Q: What are the starting sequences?

A: The target is a putative Se/S carrier protein-like domain-containing protein from Bacteroidota, possibly just one domain of it: MEQFNTIVLFGQLADLMEAETICLEKGYRYQIEPVPTWLTAGCGMCLALQNVECPGLEVELRKHAMQYRIESRR

The binder is a nanobody (VHH), which starts as: QVQLVESGGGLVQPGGSLRLSCAASRSISGVISTGWYRQAPGKERESVASHLTGRPPAYADSVKGRFTISRDNAKNTVYLQMNSLKPEDTAVYYCTTYDDVLEEDSWGQGTQVTVSS

Predicted complex (target, then binder):
């Protein structure tokens, strides 16, 4: 079973949805999850994906000038 | 256009090691992201290793602890050290880079790795 240990947090739902579109376009496997209770996030939902795909996603988020925060589920 | 050429693949027994090289046709000093993907026959391509400048390298769970991504800017080369190879690692391996200065994504043509007794 693959582990989605990278959590990406966004301040707005619209930004999360744009990040989901990037994942679909790039073929990254991901899940949309409620933000873990020990983290604070503006829209209450987050993007979870495999650690190995996070660097590629981060490049794309930077290309789109998006604000985000990376956390590890562990 | 930067060209990426992978080499170092081949046939190896289970438990063996290979070092893949990815030679770039020009300086990689502006490259902020490097990665290796693999694709086995009949399967989807998957990321196996990636590294974004300023972050630790990241690996797929299936290769963590066995594979190491690295680079040598003086040689314009990205590497993948593959240890403790398994038959499941059999695939064509592709190198990727993103150059932030040139705003350029690049991919190589691939090198075959076959792990078989």
């Amino acid at each position: 079973m693959e582990q989605f240990n990278t959590i990406v947090l966004f301040g707005q739902l619209a930004d999360l949805m744009e990040a989901e579109t990037i994942c679909l376009e790039k073929g990254y496997r991901y899940q949309i999850e409620p933000v873990p209770t020990w983290l604070t996030a503006g829209c209450g939902m987050c993007l979870a994906l495999q650690n190995v795909e996070c660097p590629g996603l981060e490049v794309e988020l930077r290309k789109h000038a998006m604000q985000y925060r990376i956390e590890s589920r562990r | 256009q930067v060209q990426l050429v992978e080499s170092g693949g081949g046939l190896v027994q289970p438990g063996g090691s290979l070092r893949l090289s990815c030679a770039a046709s020009r300086s990689i000093s502006g490259v902020i992201s490097t990665g290796w993907y693999r694709q086995a026959p009949g399967k989807e391509r998957e990321s196996v290793a990636s590294h974004l400048t300023g972050r630790p390298p990241a690996y797929a769970d299936s290769v963590k602890g066995r594979f190491t991504i690295s680079r040598d800017n003086a040689k314009n080369t990205v590497y993948l050290q593959m240890n403790s190879l398994k038959p499941e690692d059999t695939a064509v391996y592709y190198c990727t880079t993103y150059d932030d200065v040139l705003e350029e994504d690049s991919w190589g043509q691939g090198t075959q790795v076959t792990v078989s007794s």

Residues are numbered sequentially along each chain, without an antibody numbering scheme. Every structure and every effect on binding described here is computed rather than measured.

Q: How does the starting design sit?

A: It lies along a helical stretch of the target, from N51 to K63. The binder's framework residue S47 rests on target V52. In CDR2, S50 hydrogen-bonds to the backbone of V52 and touches P55, L52 lies against P55 and E58, and A58 meets N51 and P55. Binder R55 forms a salt bridge with target E58, close to the like-charged R62. In CDR3, Y98 leans on target V59 and K63, while D105 pairs with K63 near the negative E60. This design is the first baseline, and a substitution is carried forward only if it improves on the baseline.

Q: Rate S50→R as positive, negative, or null for affinity.

A: Negative, most likely, and by a wide margin. The binder's small CDR2 serine fits against target P55 and hydrogen-bonds to the backbone of V52. With arginine, no reliable pose emerges. A long, charged side chain probably cannot fit where the two proteins approach so closely. S50 stays.

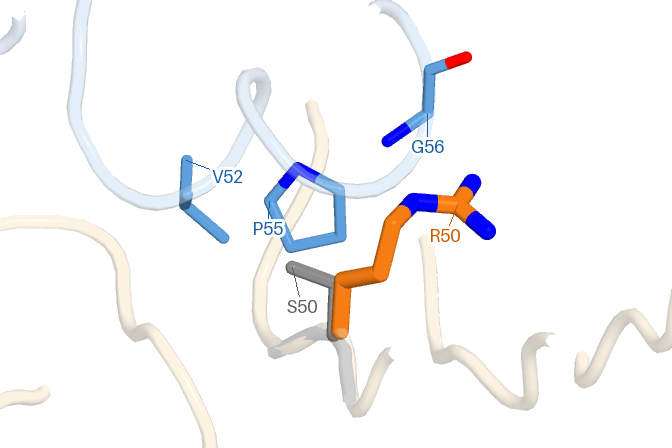
S50→R laid onto the earlier pose near target V52, P55 and G56, with the old side chain gray, the new one orange and target residues blue. Here and below, any dashes link polar atoms that lie close in one sampled model; some don't hold up in repeat predictions, and the text doesn't count them.

Q: Is Y98→F tolerated without loss of affinity?

A: No, affinity is predicted to drop. In the binder's CDR3, phenylalanine lies against target V59 and K63 just as tyrosine does, so the contacts do not explain the loss. The missing hydroxyl is the only chemical difference, which suggests that a polar tip helps beside the charged lysine. The baseline keeps Y98.

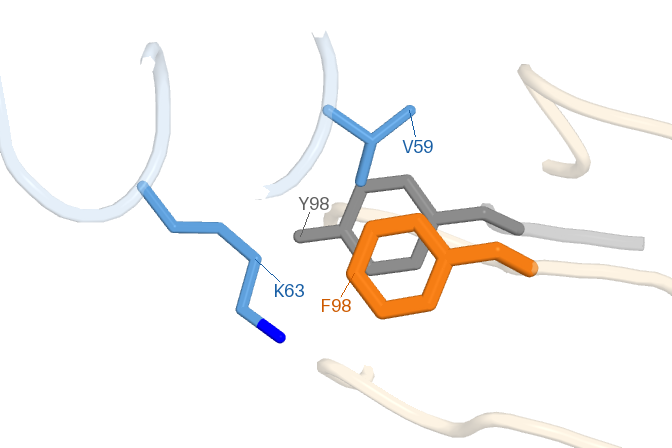
Y98→F beside target V59 and K63.

Q: Does the P57→K variant retain, exceed, or fall short of the baseline's binding?

A: It exceeds it, according to the prediction. Neither proline nor lysine at this CDR2 position holds a steady contact with the target, so any benefit is presumably indirect. Removing proline may let the binder's loop settle differently, or the positive charge may suit the target's glutamates from a distance. K57 joins the baseline.

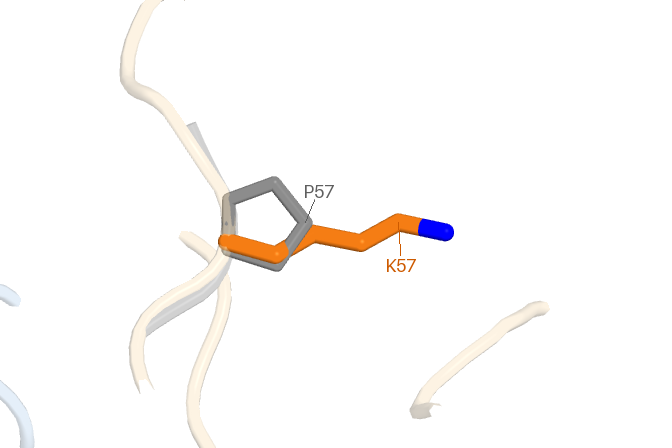
P57→K, with no target residue close enough to draw.

Q: Is S29→D expected to increase affinity for the target?

A: No; essentially no change is expected. This CDR1 position of the binder has no lasting contact with the target as either serine or aspartate, so the added negative charge seems to have little to attract or repel. The substitution is not carried forward.

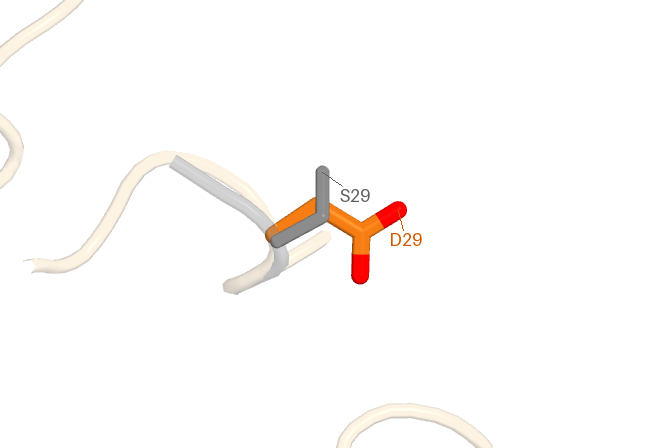
S29→D, with no target residue within drawing range.

Q: Would R55→F be a step backward for this binder?

A: Yes, predicted binding worsens sharply. The CDR2 arginine forms a salt bridge with target E58, despite having target R62 nearby. The phenylalanine variant cannot be placed on the target with confidence. It gives up the charge pair and introduces a rigid, nonpolar ring among charged side chains, a combination that probably suits this patch poorly. R55 remains.

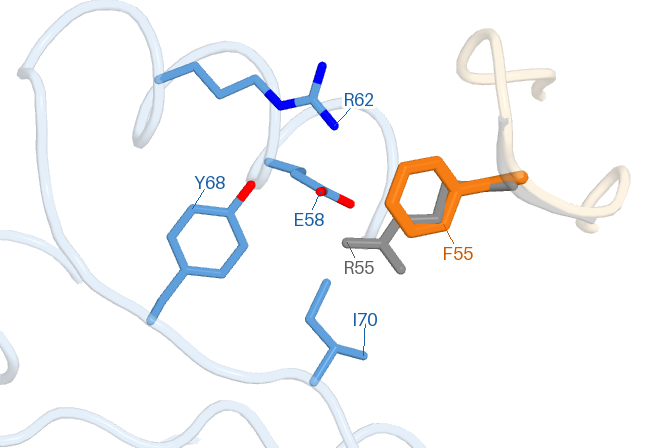
R55→F laid onto the earlier pose, near target E58, R62, Y68 and I70.

Q: Now that the baseline carries K57, how does Y98→F rate: positive, negative, or null?

A: Negative again, most likely. The binder's ring still meets target V59 and K63 with or without its hydroxyl. Contacts again offer no explanation, but the predicted preference for tyrosine holds in both backgrounds, and Y98 is kept.

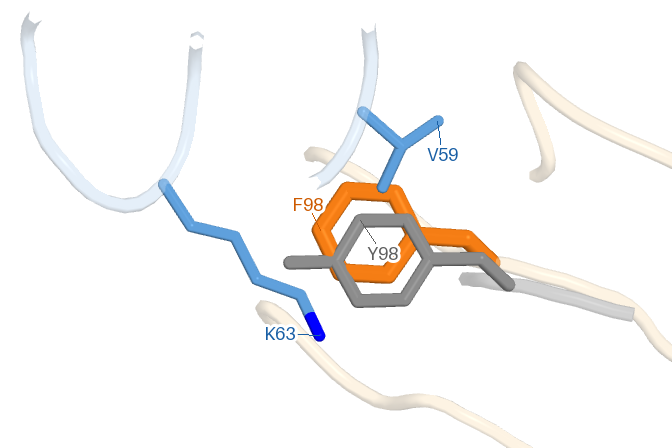
Y98→F in the K57 background, beside target V59 and K63.

Q: Is Y98→H tolerated without a cost in affinity?

A: No, some affinity is lost in the prediction. Histidine reaches the same target residues as tyrosine, V59 and K63. Its ring is polar but smaller, so polarity alone is evidently not enough. This binder position may need both the broad ring and the hydroxyl of tyrosine. The baseline is unchanged.

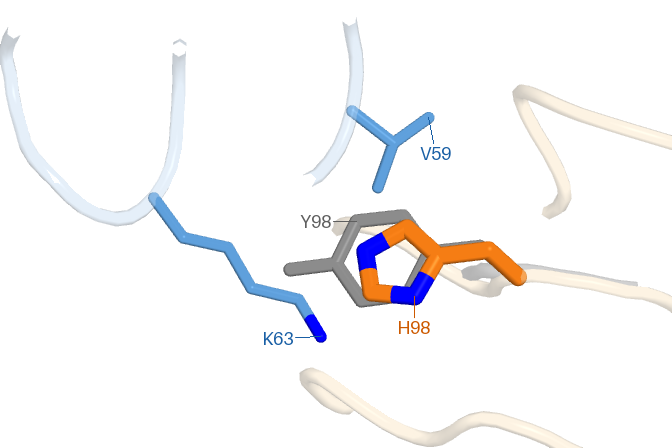
Y98→H next to target V59 and K63.

Q: Does L52→N retain, exceed, or fall short of the baseline's binding?

A: It is predicted to fall far short. The binder's CDR2 leucine lies against target P55 and E58, whereas asparagine yields no dependable pose. The two side chains are similar in size, which points to chemistry as the cause: an amide is costly to take out of water and makes a poor partner for a proline ring. L52 stays.

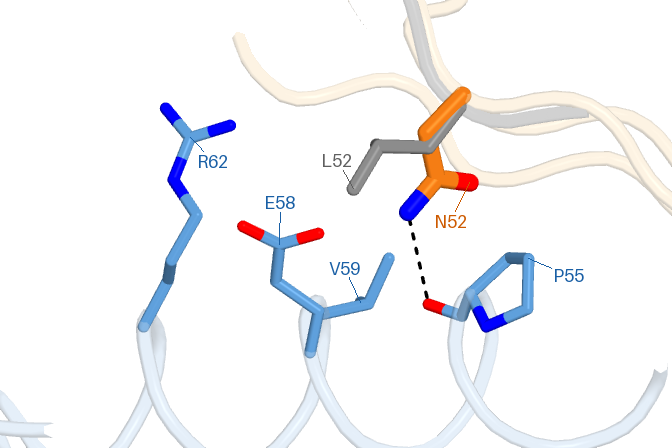
L52→N near target P55, E58, V59 and R62.

Q: Is Y98→M expected to raise affinity?

A: No; a decrease is expected. Methionine keeps tyrosine's contact with target V59, but touches G56 and E60 in place of K63. Elsewhere, binder I32 comes against V59 and binder L102 makes a backbone hydrogen bond to K63, while the salt bridge from binder D105 to K63 disappears. The new contacts apparently fail to make up for the old ones, and tyrosine may help hold CDR3 in its arrangement around that lysine. Y98 is retained.

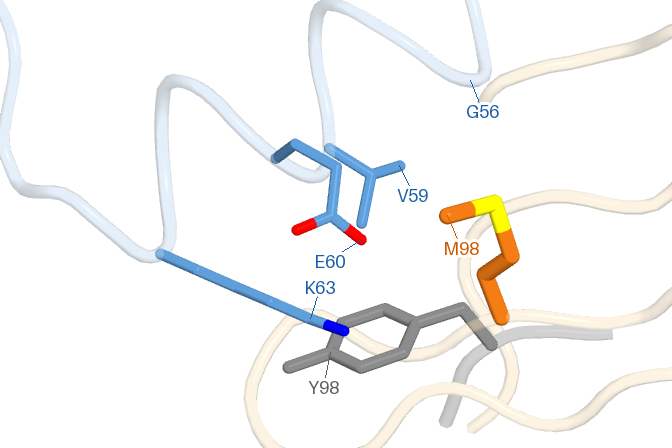
Y98→M among target G56, V59, E60 and K63.

Q: Would H51→P set this binder back?

A: Yes, modelled binding becomes much worse. The CDR2 histidine only grazes target P55, yet with proline there is no trustworthy pose. So light a contact hardly explains the loss. More plausibly, proline's constrained backbone and missing amide hydrogen disturb the binder's neighbouring S50 and L52, which both meet the target. H51 stays.

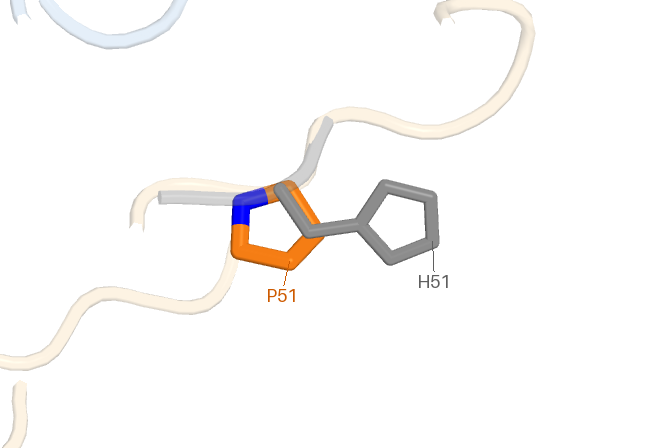
H51→P, with no target residue near enough to be shown.

Q: Rate D105→F as positive, negative, or null for affinity.

A: Strongly negative, most likely. The binder's CDR3 aspartate forms a salt bridge with target K63 while sitting near the like-charged E60. Phenylalanine would remove that repulsion, but also the attraction, and no convincing pose results. The lost charge pair, a bulky ring between charged residues, or both could be responsible. D105 is kept.

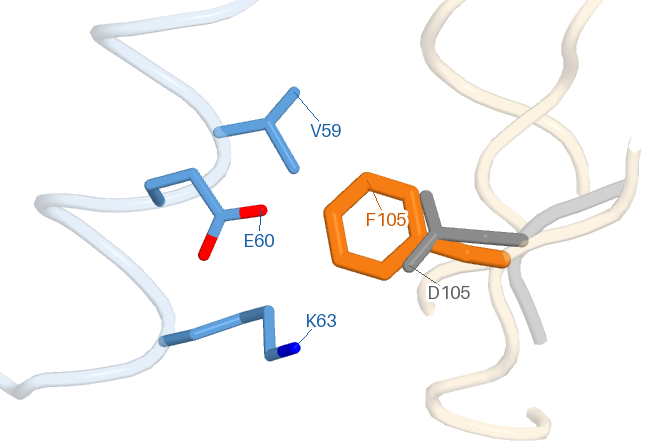
D105→F near target V59, E60 and K63.

Q: Is A58→G tolerated without loss of affinity?

A: No, a large loss is predicted. In the baseline, this CDR2 alanine rests on target P55. The glycine variant adopts a different pose, in which its backbone hydrogen-bonds to target Q67. Deleting the methyl group removes a small nonpolar contact and loosens the binder's backbone, and either might unsettle the original fit. A58 remains.

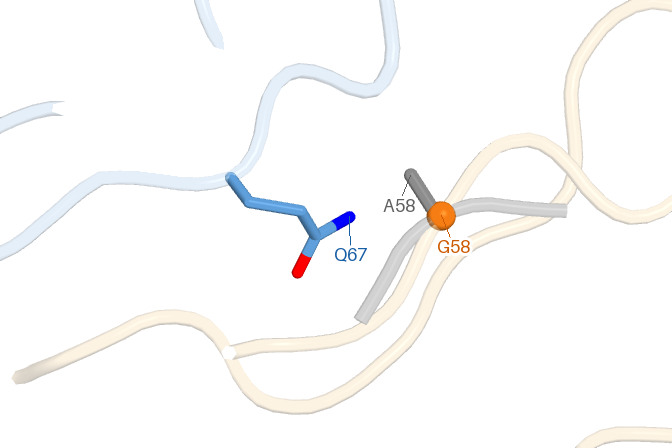
A58→G near target Q67, with the old binder laid onto the new pose.

Q: Does R55→K retain, exceed, or fall short of the baseline's binding?

A: It falls short in the prediction. Like arginine, the binder's lysine forms a salt bridge with target E58 and lies near R62, so the contacts alone do not account for the difference. Arginine's longer reach and flat guanidinium group, which can donate several hydrogen bonds, may engage the glutamate better. The baseline keeps R55.

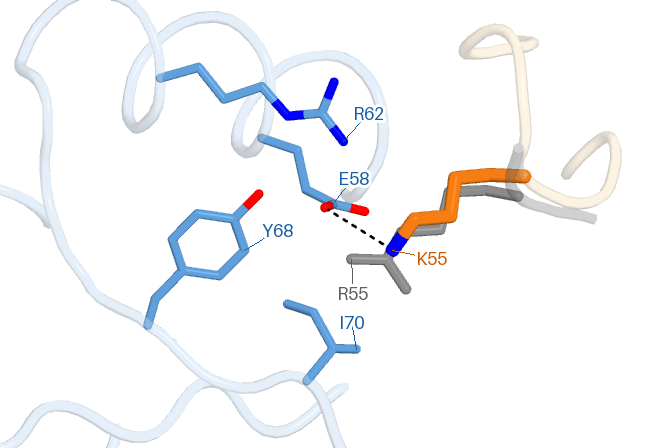
R55→K near target E58, R62, Y68 and I70.

Q: Is S33→L expected to increase affinity?

A: Yes, an increase is expected. Serine at this CDR1 position of the binder only brushes target V59, while leucine settles against both P55 and V59. These nonpolar residues lie about one helical turn apart, and the larger hydrophobic side chain probably covers surface that serine leaves open. L33 joins K57 in the baseline.

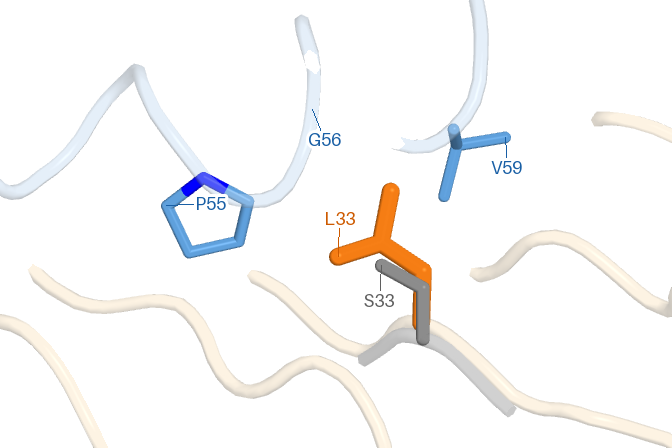
S33→L beside target P55, G56 and V59.

Q: Would A58→V be a step backward?

A: Yes, a large one in predicted binding. The binder's alanine sits against target P55, and with valine the complex has no credible pose. The branched side chain is probably too bulky for the gap. Since glycine also fares badly, this position appears to suit a single methyl group. A58 stays.

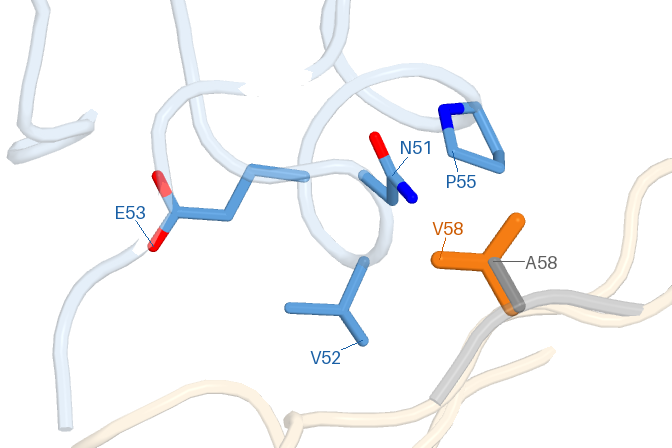
A58→V laid onto the earlier pose, near target N51, V52, E53 and P55.

Q: Is R55→S positive, negative, or null for affinity?

A: Negative, most likely. Serine gives up the binder's salt bridge and scarcely reaches target E58. Yet it avoids the severe drop predicted for phenylalanine, so that drop probably owes something to the ring itself. With lysine also falling short, arginine's shape seems to matter along with its charge. R55 is retained.

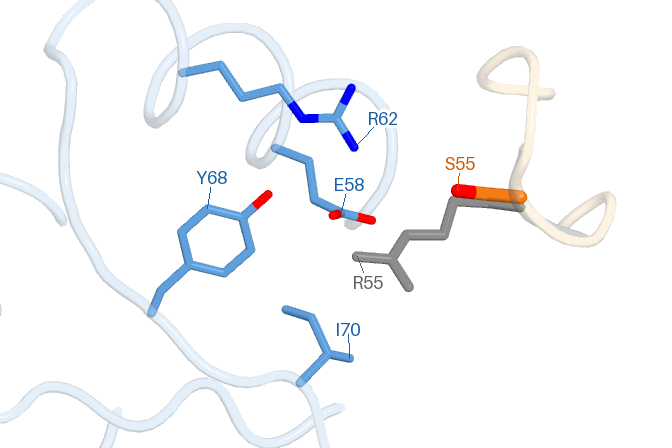
R55→S near target E58, R62, Y68 and I70.

Q: Is L33→Y tolerated without loss of affinity?

A: Yes, with predicted affinity about unchanged. The binder's tyrosine keeps leucine's contacts with target P55 and V59 and also touches G56. There seems to be room for a ring here, but the extra contact brings no evident benefit. The baseline keeps L33.

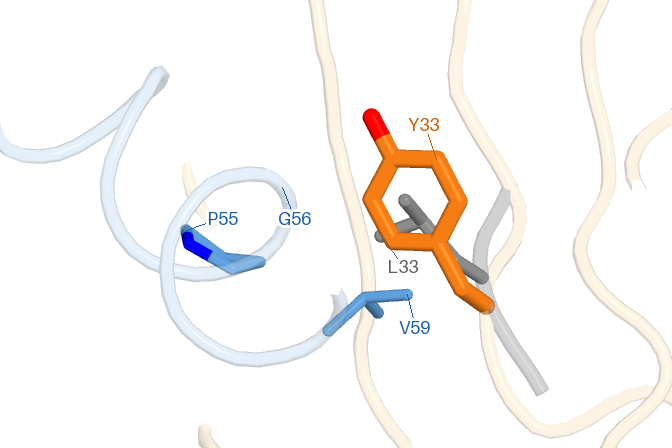
L33→Y beside target P55, G56 and V59.

Q: Which design comes out best overall?

A: The one carrying P57→K and S33→L: QVQLVESGGGLVQPGGSLRLSCAASRSISGVILTGWYRQAPGKERESVASHLTGRPKAYADSVKGRFTISRDNAKNTVYLQMNSLKPEDTAVYYCTTYDDVLEEDSWGQGTQVTVSS

It is predicted to bind far better than the starting design, though its modelled interface is only moderately certain. The original salt bridges and the hydrogen bond from binder S50 persist. Binder L33 now covers target P55 and V59, L52 also reaches V59, and framework E44 forms a salt bridge with target R29.

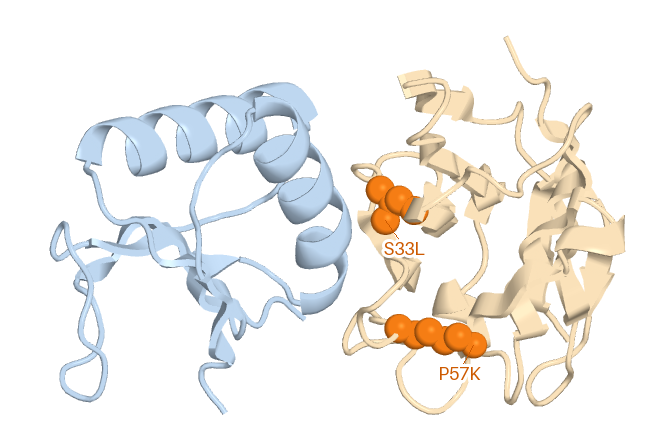
The final complex, with the target pale blue, the binder pale orange and the side chains that differ from the start as orange spheres.

Q: What does this target want from a binder?

A: The predictions favor nonpolar cover over target P55 and V59, flanked by charge pairs. On the binder, that means leucine at 52 and a sizeable side chain at 33, where leucine and tyrosine do about equally well. Tyrosine at 98 is preferred against target V59 and K63. Binder R55 should face target E58, and binder D105 should face target K63. Where the fit near target V52 and P55 looks tight, the predictions favor the binder's small S50 and A58. They also prefer lysine to proline at binder position 57, despite the lack of steady contact.

They disfavor arginine at binder position 50, either glycine or valine at 58, proline at 51, a polar amide at 52, and phenylalanine in place of R55 or D105. Even conservative substitutions such as R55→K and Y98→F carry a predicted cost, so keeping the same contacts does not guarantee the same computed affinity.